# Substitutions in a minibinder against an NYN domain-containing protein

The target was an NYN domain-containing protein: MFYRDERLALFIDGSNLYAAAKSLGFDIDYKLLRQEFMRRGKLLRAFYYTALLENDDYSPIRPLVDWLHYNGFTMVTKPAKEFTDSQGRRKVKGNMDIELTVDAMEIASHVDHIVLFSGDGDFRPLVEALQRKGVRVSVCSTIRSQPPMIADELRRQADNFIELDELREVVGRPPREDRPSRATSEEELADEG

The starting minibinder was: DDEDSDDVDELEEILFLLPQHIDLVESVLDSDDDNEELRKILKKMKKIYEELKKEKEEIEEEQ

Structure prediction before any mutation:
């Protein structure tokens, strides 16, 4: 449960939350997501974790980062090349787990409640460590996908589980099929170039 | 070859991240729908995404 006067921080595992929302068949409006949690407590910070693509031609993300920062998110990013697994491959999944964990542990003395947007069981030790510092931890993911996106050990560790599908009506964007045709027309014009 | 493996690994990274970034841009445009810079970026990202999905499928069919 949320207490209106508590100091709240959001930690968004970008890739994991994206996958959970897609498995449920909707897209998240991140401004509405932030606004919803501003209603639930005193939202101090909202962190969004994503890797960056090496080639800005594929994902020129700077205007997006600027917009999110202006709208109350702190974007935490890392070049994809900085994570090499034991097979010598560059990895993006889970590569932000360390950054998120360090940031959460550093903010722990300043907040009463953390909402972690991830179902990844690798976060169970983080949740336990935060709880030992007196921080309440809610986990937001889904059990309604096939298979469930929420790891059982993470759900059991959390003080509260927030089913993402229950947030659909508050933070969801319209289905892509129902979105304005303007974006589709611009795509058709671009193909002529 | 290592070059072929690196190409697939790079495509997988792009195809993993790009749709997530597309969703973020779309979310922003719902709130700031006259942002021409982001609209151009969105069109480019969507076009690239579809092209790279096709390229990955072609590589997988060859393997």
């Amino acid at each position: 449960m949320f207490y209106r006067d508590e100091r709240l921080a959001l930690f968004i595992d970008g890739s994991n939350l994206y996958a959970a929302a897609k498995s449920l068949g909707f897209d998240i409006d991140y401004k509405l997501l932030r606004q919803e949690f501003m209603r639930r407590g005193k939202l101090l910070r909202a962190f969004y974790y994503t890797a960056l693509l090496e080639n800005d031609d594929y994902s020129p993300i700077r205007p997006l980062v600027d917009w999110l920062h202006y709208n109350g998110f702190t974007m935490v990013t890392k070049p994809a090349k900085e994570f090499t697994d034991s097979q010598g491959r560059r990895k993006v999944k889970g590569n932000m787990d360390i950054e998120l964990t360090v940031d959460a542990m550093e903010i722990a003395s300043h907040v009463d409640h953390i909402v972690l947007f991830s179902g990844d069981g690798d976060f169970r030790p983080l949740v336990e460590a935060l709880q030992r510092k007196g921080v309440r931890v809610s986990v937001c993911s889904t059990i309604r996908s096939q298979p469930p996106m929420i790891a059982d050990e993470l759900r059991r560790q959390a003080d509260n589980f927030i089913e993402l599908d229950e947030l659909r009506e508050v933070v969801g964007r319209p289905p892509r099929e129902d979105r304005p045709s303007r974006a589709t027309s611009e795509e058709e014009l671009a193909d002529e170039g | 070859d290592d070059e072929d493996s690196d190409d697939v690994d790079e495509l997988e990274e792009i195809l993993f991240l790009l749709p997530q970034h597309i969703d973020l841009v779309e979310s922003v445009l719902d709130s700031d729908d006259d942002n021409e810079e982001l609209r151009k970026i969105l069109k480019k990202m969507k076009k690239i995404y579809e092209e790279l999905k096709k390229e990955k499928e072609e590589i997988e069919e060859e393997q």

None of these binders was made or assayed; all structures and binding effects are predictions.

## 1. p.Asp23Asn

The substitution p.Asp23Asn was predicted to be binding-neutral, so the starting design remained the baseline, the best design so far. In the binder's first helix, Asp23 had formed salt bridges with target Lys22 and Arg176 while lying near the like-charged Asp27. Asparagine lost the bridges and, in a shifted pose, rested against target Tyr18 and Asp27. Lost attraction and relieved repulsion may have cancelled.

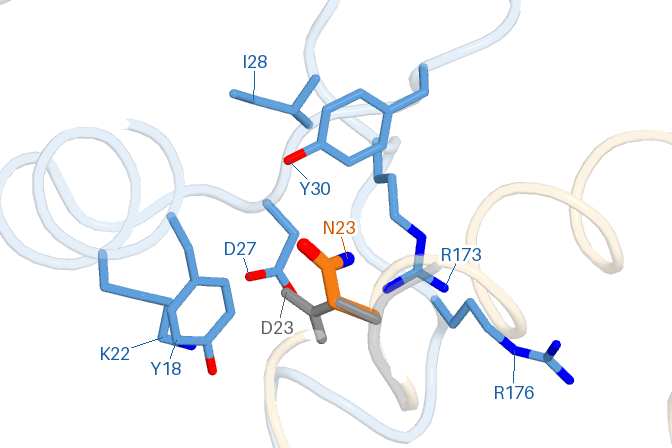
The p.Asp23Asn site, with the old side chain in gray, the new in orange, and target residues including Tyr18, Lys22, Asp27 and Arg176 in blue. In every panel, a dashed line is a polar contact in that particular model; the description keeps to bonds found in a majority of the models.

## 2. p.Lys43Arg

In our computational screen, p.Lys43Arg was predicted to leave binding unchanged, and it was not kept. Lys43, in the binder's second helix, had touched target Glu187, whereas arginine found no lasting partner. That contact apparently mattered little.

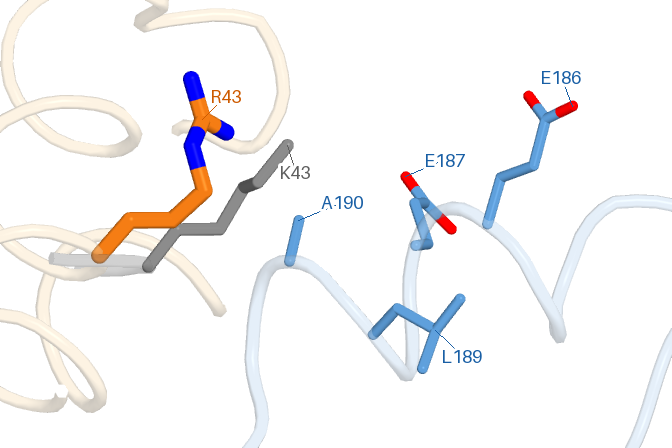
The p.Lys43Arg site with target Glu186, Glu187 and Leu189.

## 3. p.Leu17Glu

The binder with p.Leu17Glu was predicted to underperform the baseline and was set aside. Leu17 of its first helix had nestled against target Ala51, Leu53 and Val92; with glutamate, the complex could not be modelled reliably. Burying a carboxylate in this nonpolar patch would probably cost hydration without compensation.

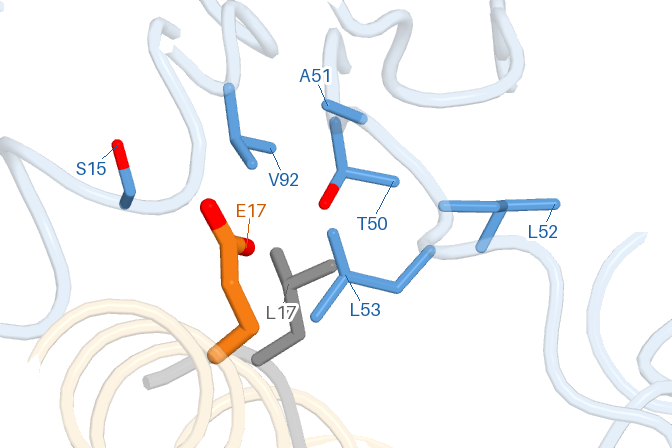
The p.Leu17Glu site with target Ala51, Leu53 and Val92.

## 4. p.Gln20Val

Relative to the baseline, p.Gln20Val gave a better predicted binder, which became the new baseline. Valine gave up this first-helix position's hydrogen bond to target Ser15 but still lay against Ser15 and Tyr18. The binder shifted: its Asp23 paired with target Arg173, its Val28 reached target Leu64, and its Phe16 left target Val92. A compact nonpolar group, cheaper to desolvate than an amide, may have suited the site.

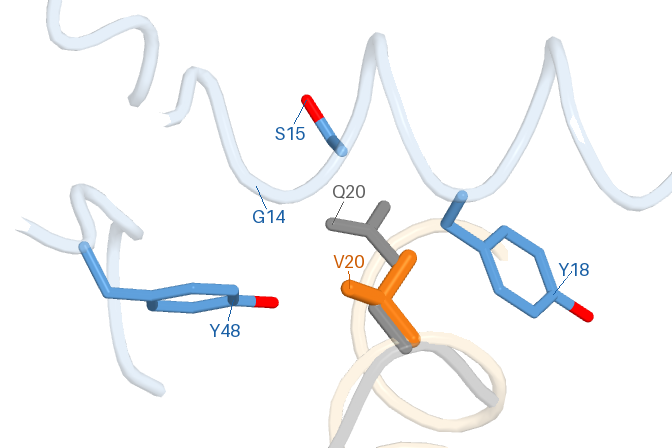
The p.Gln20Val site with target Ser15 and Tyr18.

## 5. p.Leu18Met + p.Asp23His

As for p.Leu18Met + p.Asp23His, the binder ended up with weaker predicted binding, and both first-helix substitutions were dropped. Binder Leu18 had leaned on target Tyr58; methionine only grazed it and Leu53. Histidine met target Tyr18 and Asp27 but lacked the salt bridge to Arg173. As the pose moved, binder Leu17 and Val28 lost target Ala51 and Leu64, respectively. Either substitution could have been responsible.

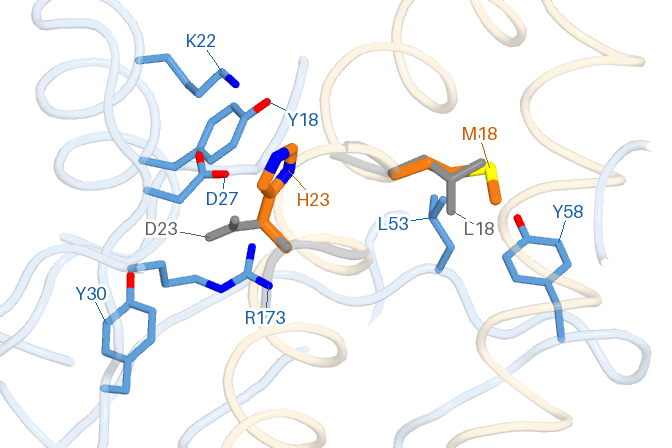
The p.Leu18Met + p.Asp23His sites with target Tyr18, Asp27, Tyr58 and Arg173.

## 6. p.Asp34Tyr

Under p.Asp34Tyr, the modelled interface became neither stronger nor weaker, and the baseline stood. Neither side chain at this binder loop position engaged the target consistently.

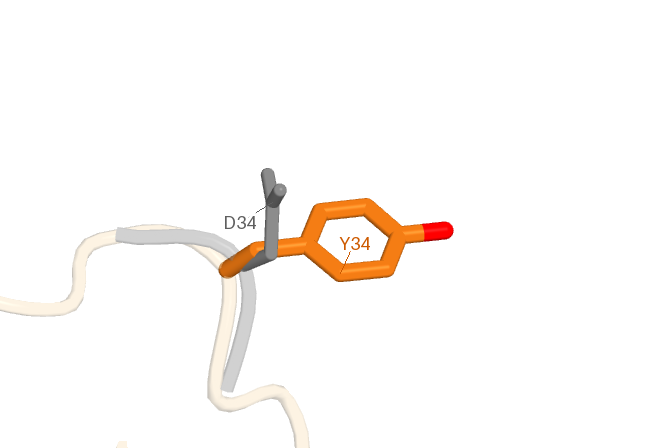
The p.Asp34Tyr site, with no target residue near enough to draw.

## 7. p.Lys43Phe

The substitution p.Lys43Phe was computed to be roughly neutral for binding and was not adopted. Binder Lys43 had only brushed target Asp191; phenylalanine, in an altered pose, lay against target Ser185, Glu186 and Leu189. Added contact with this terminal stretch seemed to bring little reward.

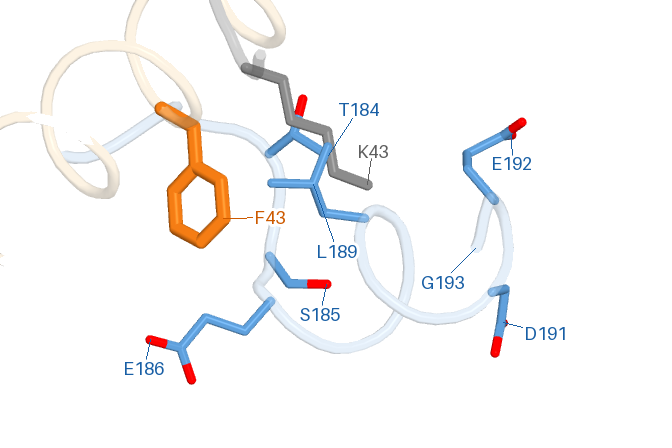
The p.Lys43Phe site with target Ser185, Glu186, Leu189 and Asp191.

## 8. p.Leu24Tyr

In our screen, p.Leu24Tyr was predicted to weaken binding greatly and was rejected. Leu24, in the binder's first helix, had fitted among target Tyr30, Tyr48 and Leu64. The variant yielded no dependable bound arrangement, suggesting that this hydrophobic pocket could not accommodate a larger, rigid ring with a polar tip.

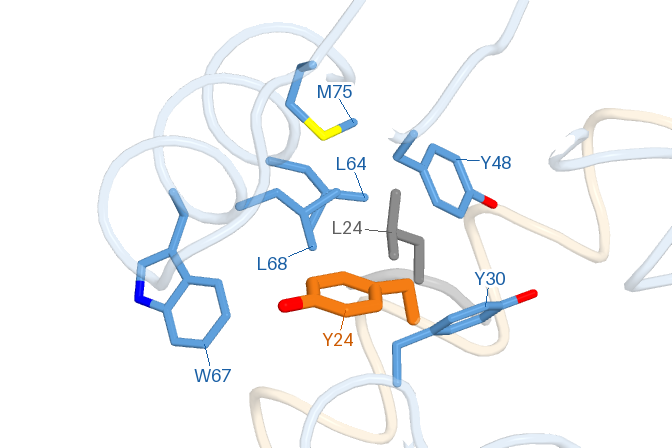
The p.Leu24Tyr site with target Tyr30, Tyr48 and Leu64.

## 9. p.Val20Trp + p.Tyr49Val

The binder with p.Val20Trp + p.Tyr49Val fell far below the baseline in predicted binding and was discarded. Its Val20 had sat against target Ser15 and Tyr18, while its second-helix Tyr49 had scarcely reached target Thr184. The variant could not be placed with confidence. Crowding by the bulky indole was a plausible cause, although the substitutions were not separated.

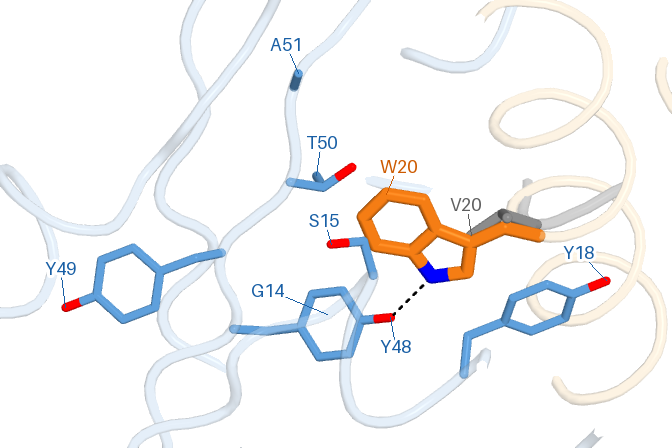
The p.Val20Trp site with target Gly14, Ser15, Tyr18 and Tyr48.

## 10. p.Ile41Ala

Relative to the baseline, p.Ile41Ala gave an equivalent predicted binder and was not retained. Ile41, in the binder's second helix, had covered target Tyr58, Ser59 and Pro60; alanine reached only Pro60. Binder Val28 also lost target Leu64. These contacts appeared dispensable.

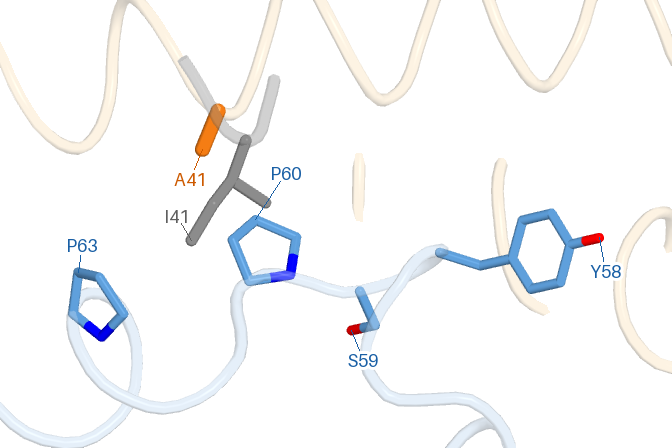
The p.Ile41Ala site with target Tyr58, Ser59 and Pro60.

## 11. p.Val28Ala

As for p.Val28Ala, the variant was predicted to bind better and became the baseline. Late in the binder's first helix, Val28 had touched target Leu64 and Trp67; alanine kept only Trp67. The pose changed, adding hydrogen bonds from binder His21 to target Ser59 and from the binder's Glu26 backbone to target Arg173. Target Trp67 gained contact with binder Leu38 and loosened from binder Ser31. The smaller side chain may have let the helices settle more favorably.

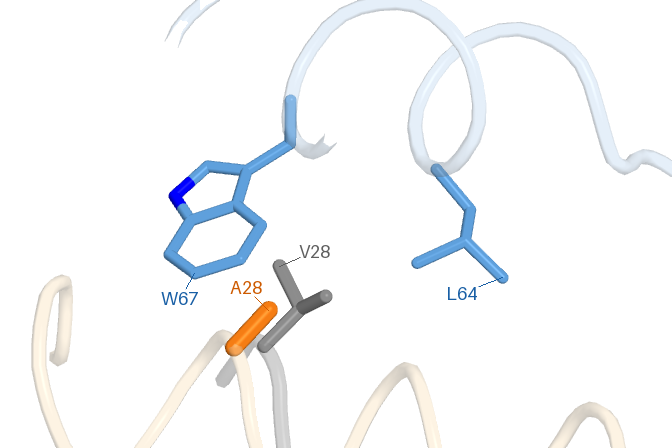
The p.Val28Ala site with target Leu64 and Trp67.

## 12. p.His21Leu

Under p.His21Leu, the predicted interface became weaker, so histidine stayed. From the binder's first helix, it had hydrogen-bonded to target Thr50, Ser59 and the Ala51 backbone while touching Ile61. Leucine merely contacted target Leu52, and hydrogen bonds from binder Ser27 to target Ile28 and binder Asp32 to target Trp67 also disappeared. A hydrocarbon side chain presumably left histidine's polar partners unsatisfied.

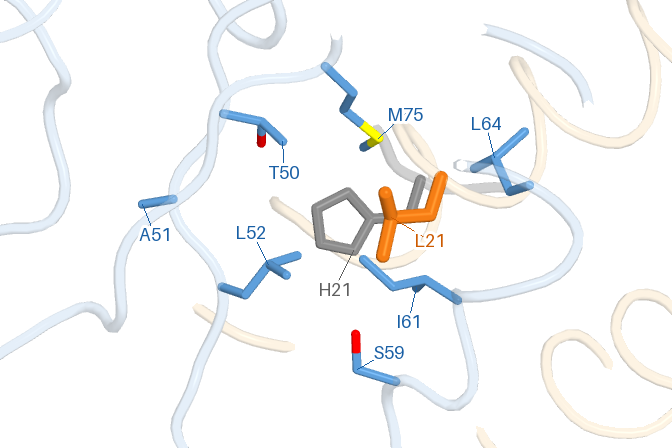
The p.His21Leu site with target Thr50, Ala51, Leu52 and Ser59.

## 13. p.Asp34Tyr

On the newer baseline, p.Asp34Tyr was again predicted to be binding-neutral and was left out. The loop residue still had no stable target partner. Elsewhere, binder Asp30 gained a salt bridge to target Arg176, binder Asp6 lost its bridge to target Arg90, and binder His21 released target Ser59, with no evident net effect.

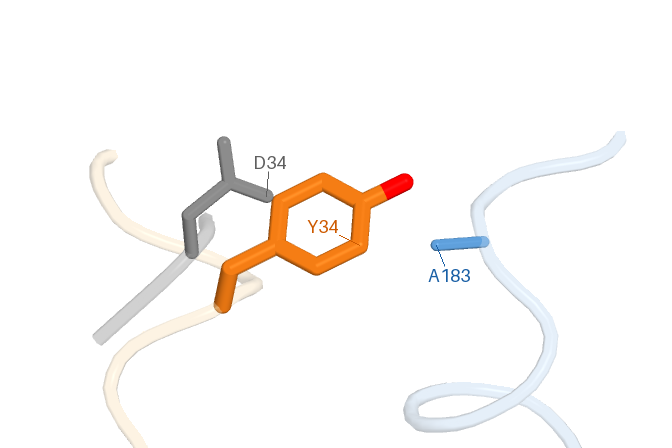
The p.Asp34Tyr site with target Ala183.

## 14. p.Ser31Tyr

Our screen predicted that p.Ser31Tyr would leave binding about the same, and the baseline held. At the end of the binder's first helix, serine had only skimmed target Lys31 and Trp67. Tyrosine lay against target Asp29 and Lys31 and hydrogen-bonded to Asp29. Losses elsewhere, including hydrogen bonds to target Ile28 and Trp67, may have offset these additions.

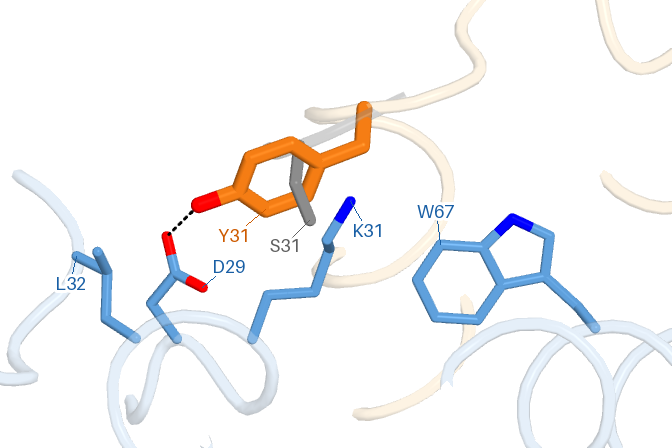
The p.Ser31Tyr site with target Asp29, Lys31 and Trp67.

## 15. p.Leu18Met + p.Val20Leu

The binder with p.Leu18Met + p.Val20Leu was expected to bind less well than the baseline and was not pursued. Its residue 18 remained marginal to the interface, while its Leu20 added target Gly14 to Ser15 and Tyr18. Binder Glu26 and Ser27 lost hydrogen bonds to target Arg173 and Ile28, respectively. Leucine may have been too large, but methionine, also present in variant 5, could not be excluded as the cause.

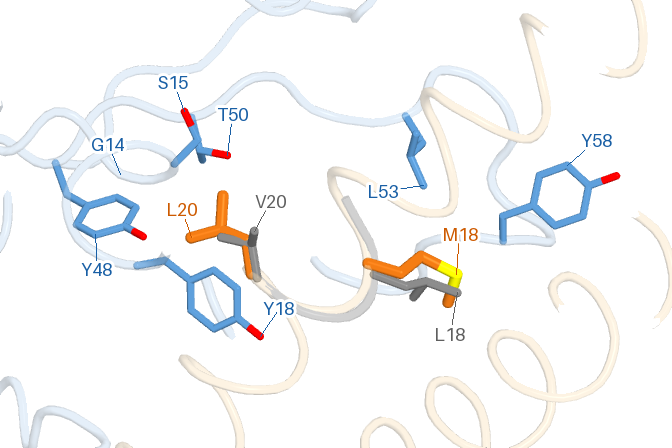
The p.Leu18Met + p.Val20Leu sites with target Gly14, Ser15, Tyr18 and Tyr58.

## 16. p.Leu24Ala

Relative to the baseline, p.Leu24Ala made a poorer predicted binder, so leucine was kept. Binder Leu24 had contacted target Tyr30, Tyr48, Leu64 and Leu68; alanine reached only Leu64. It probably underfilled the pocket that tyrosine had seemed to overfill.

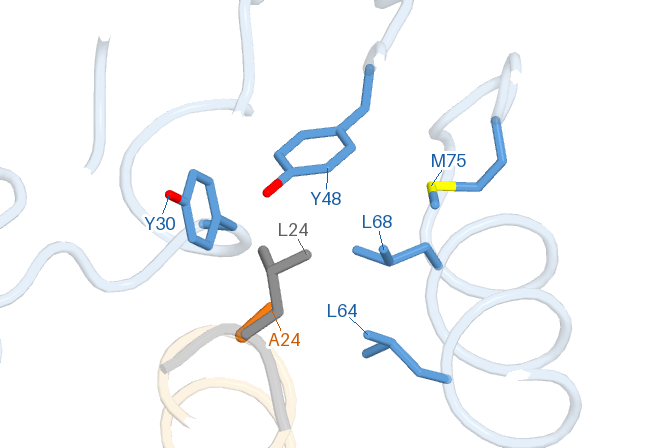
The p.Leu24Ala site with target Tyr30, Tyr48, Leu64 and Leu68.

## 17. p.Pro19Ala + p.Asp33Pro

As for p.Pro19Ala + p.Asp33Pro, the binder ended up with stronger predicted binding, and both were kept. Its Ala19 touched target Tyr18 as proline had, and its loop residue 33 made no persistent contact before or after. In a shifted pose, binder Asp6 traded target Arg90 for Arg89, binder Glu10 met target Val92, and binder Glu13 hydrogen-bonded to that valine's backbone. The substituted residues' own contacts did not explain the gain. Removing proline may have regularized the first helix, and adding proline may have stiffened the loop, but neither was tested alone.

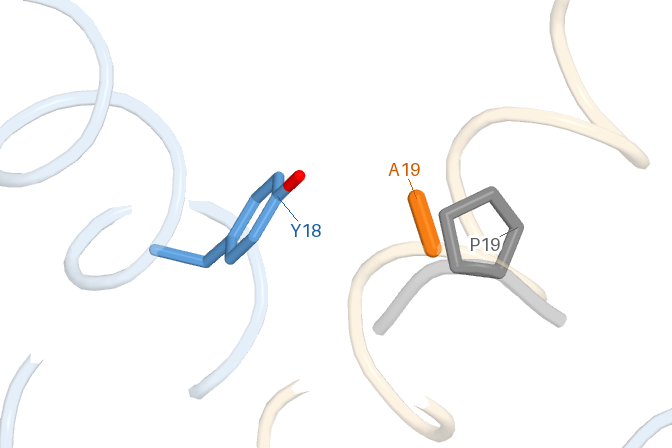
The p.Pro19Ala site with target Tyr18.

## What the target favored

The best design combined p.Pro19Ala + p.Gln20Val + p.Val28Ala + p.Asp33Pro and was predicted to bind far better than the start: DDEDSDDVDELEEILFLLAVHIDLVESALDSDPDNEELRKILKKMKKIYEELKKEKEEIEEEQ

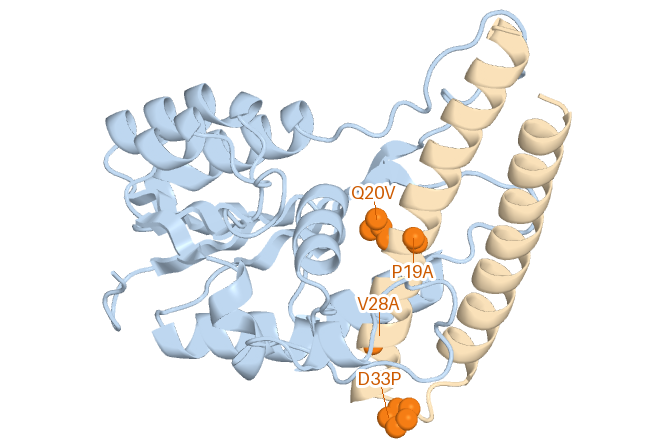
The final complex, with the target pale blue, the binder pale orange and the substituted side chains as orange spheres.

The predictions favored an interface carried by the binder's first helix. They preferred nonpolar Leu17 against target Ala51 and Leu53, hydrogen-bonding His21 against target Thr50 and the Ala51 backbone, and medium-sized aliphatic Leu24 among target Tyr30, Tyr48 and Leu64. Compact side chains suited binder position 20, beside target Ser15 and Tyr18, and binder position 28, beside target Trp67. Binder Ala19 and Pro33 were favored as a pair.

In the binder, the predictions disfavored a negative charge at 17, loss of hydrogen bonding at 21, and a much larger or smaller residue at 24. Bulk at 20 also looked unfavorable, though only in paired substitutions. The changes tried at binder positions 31, 34, 41 and 43 offered no predicted benefit, even when they added contacts.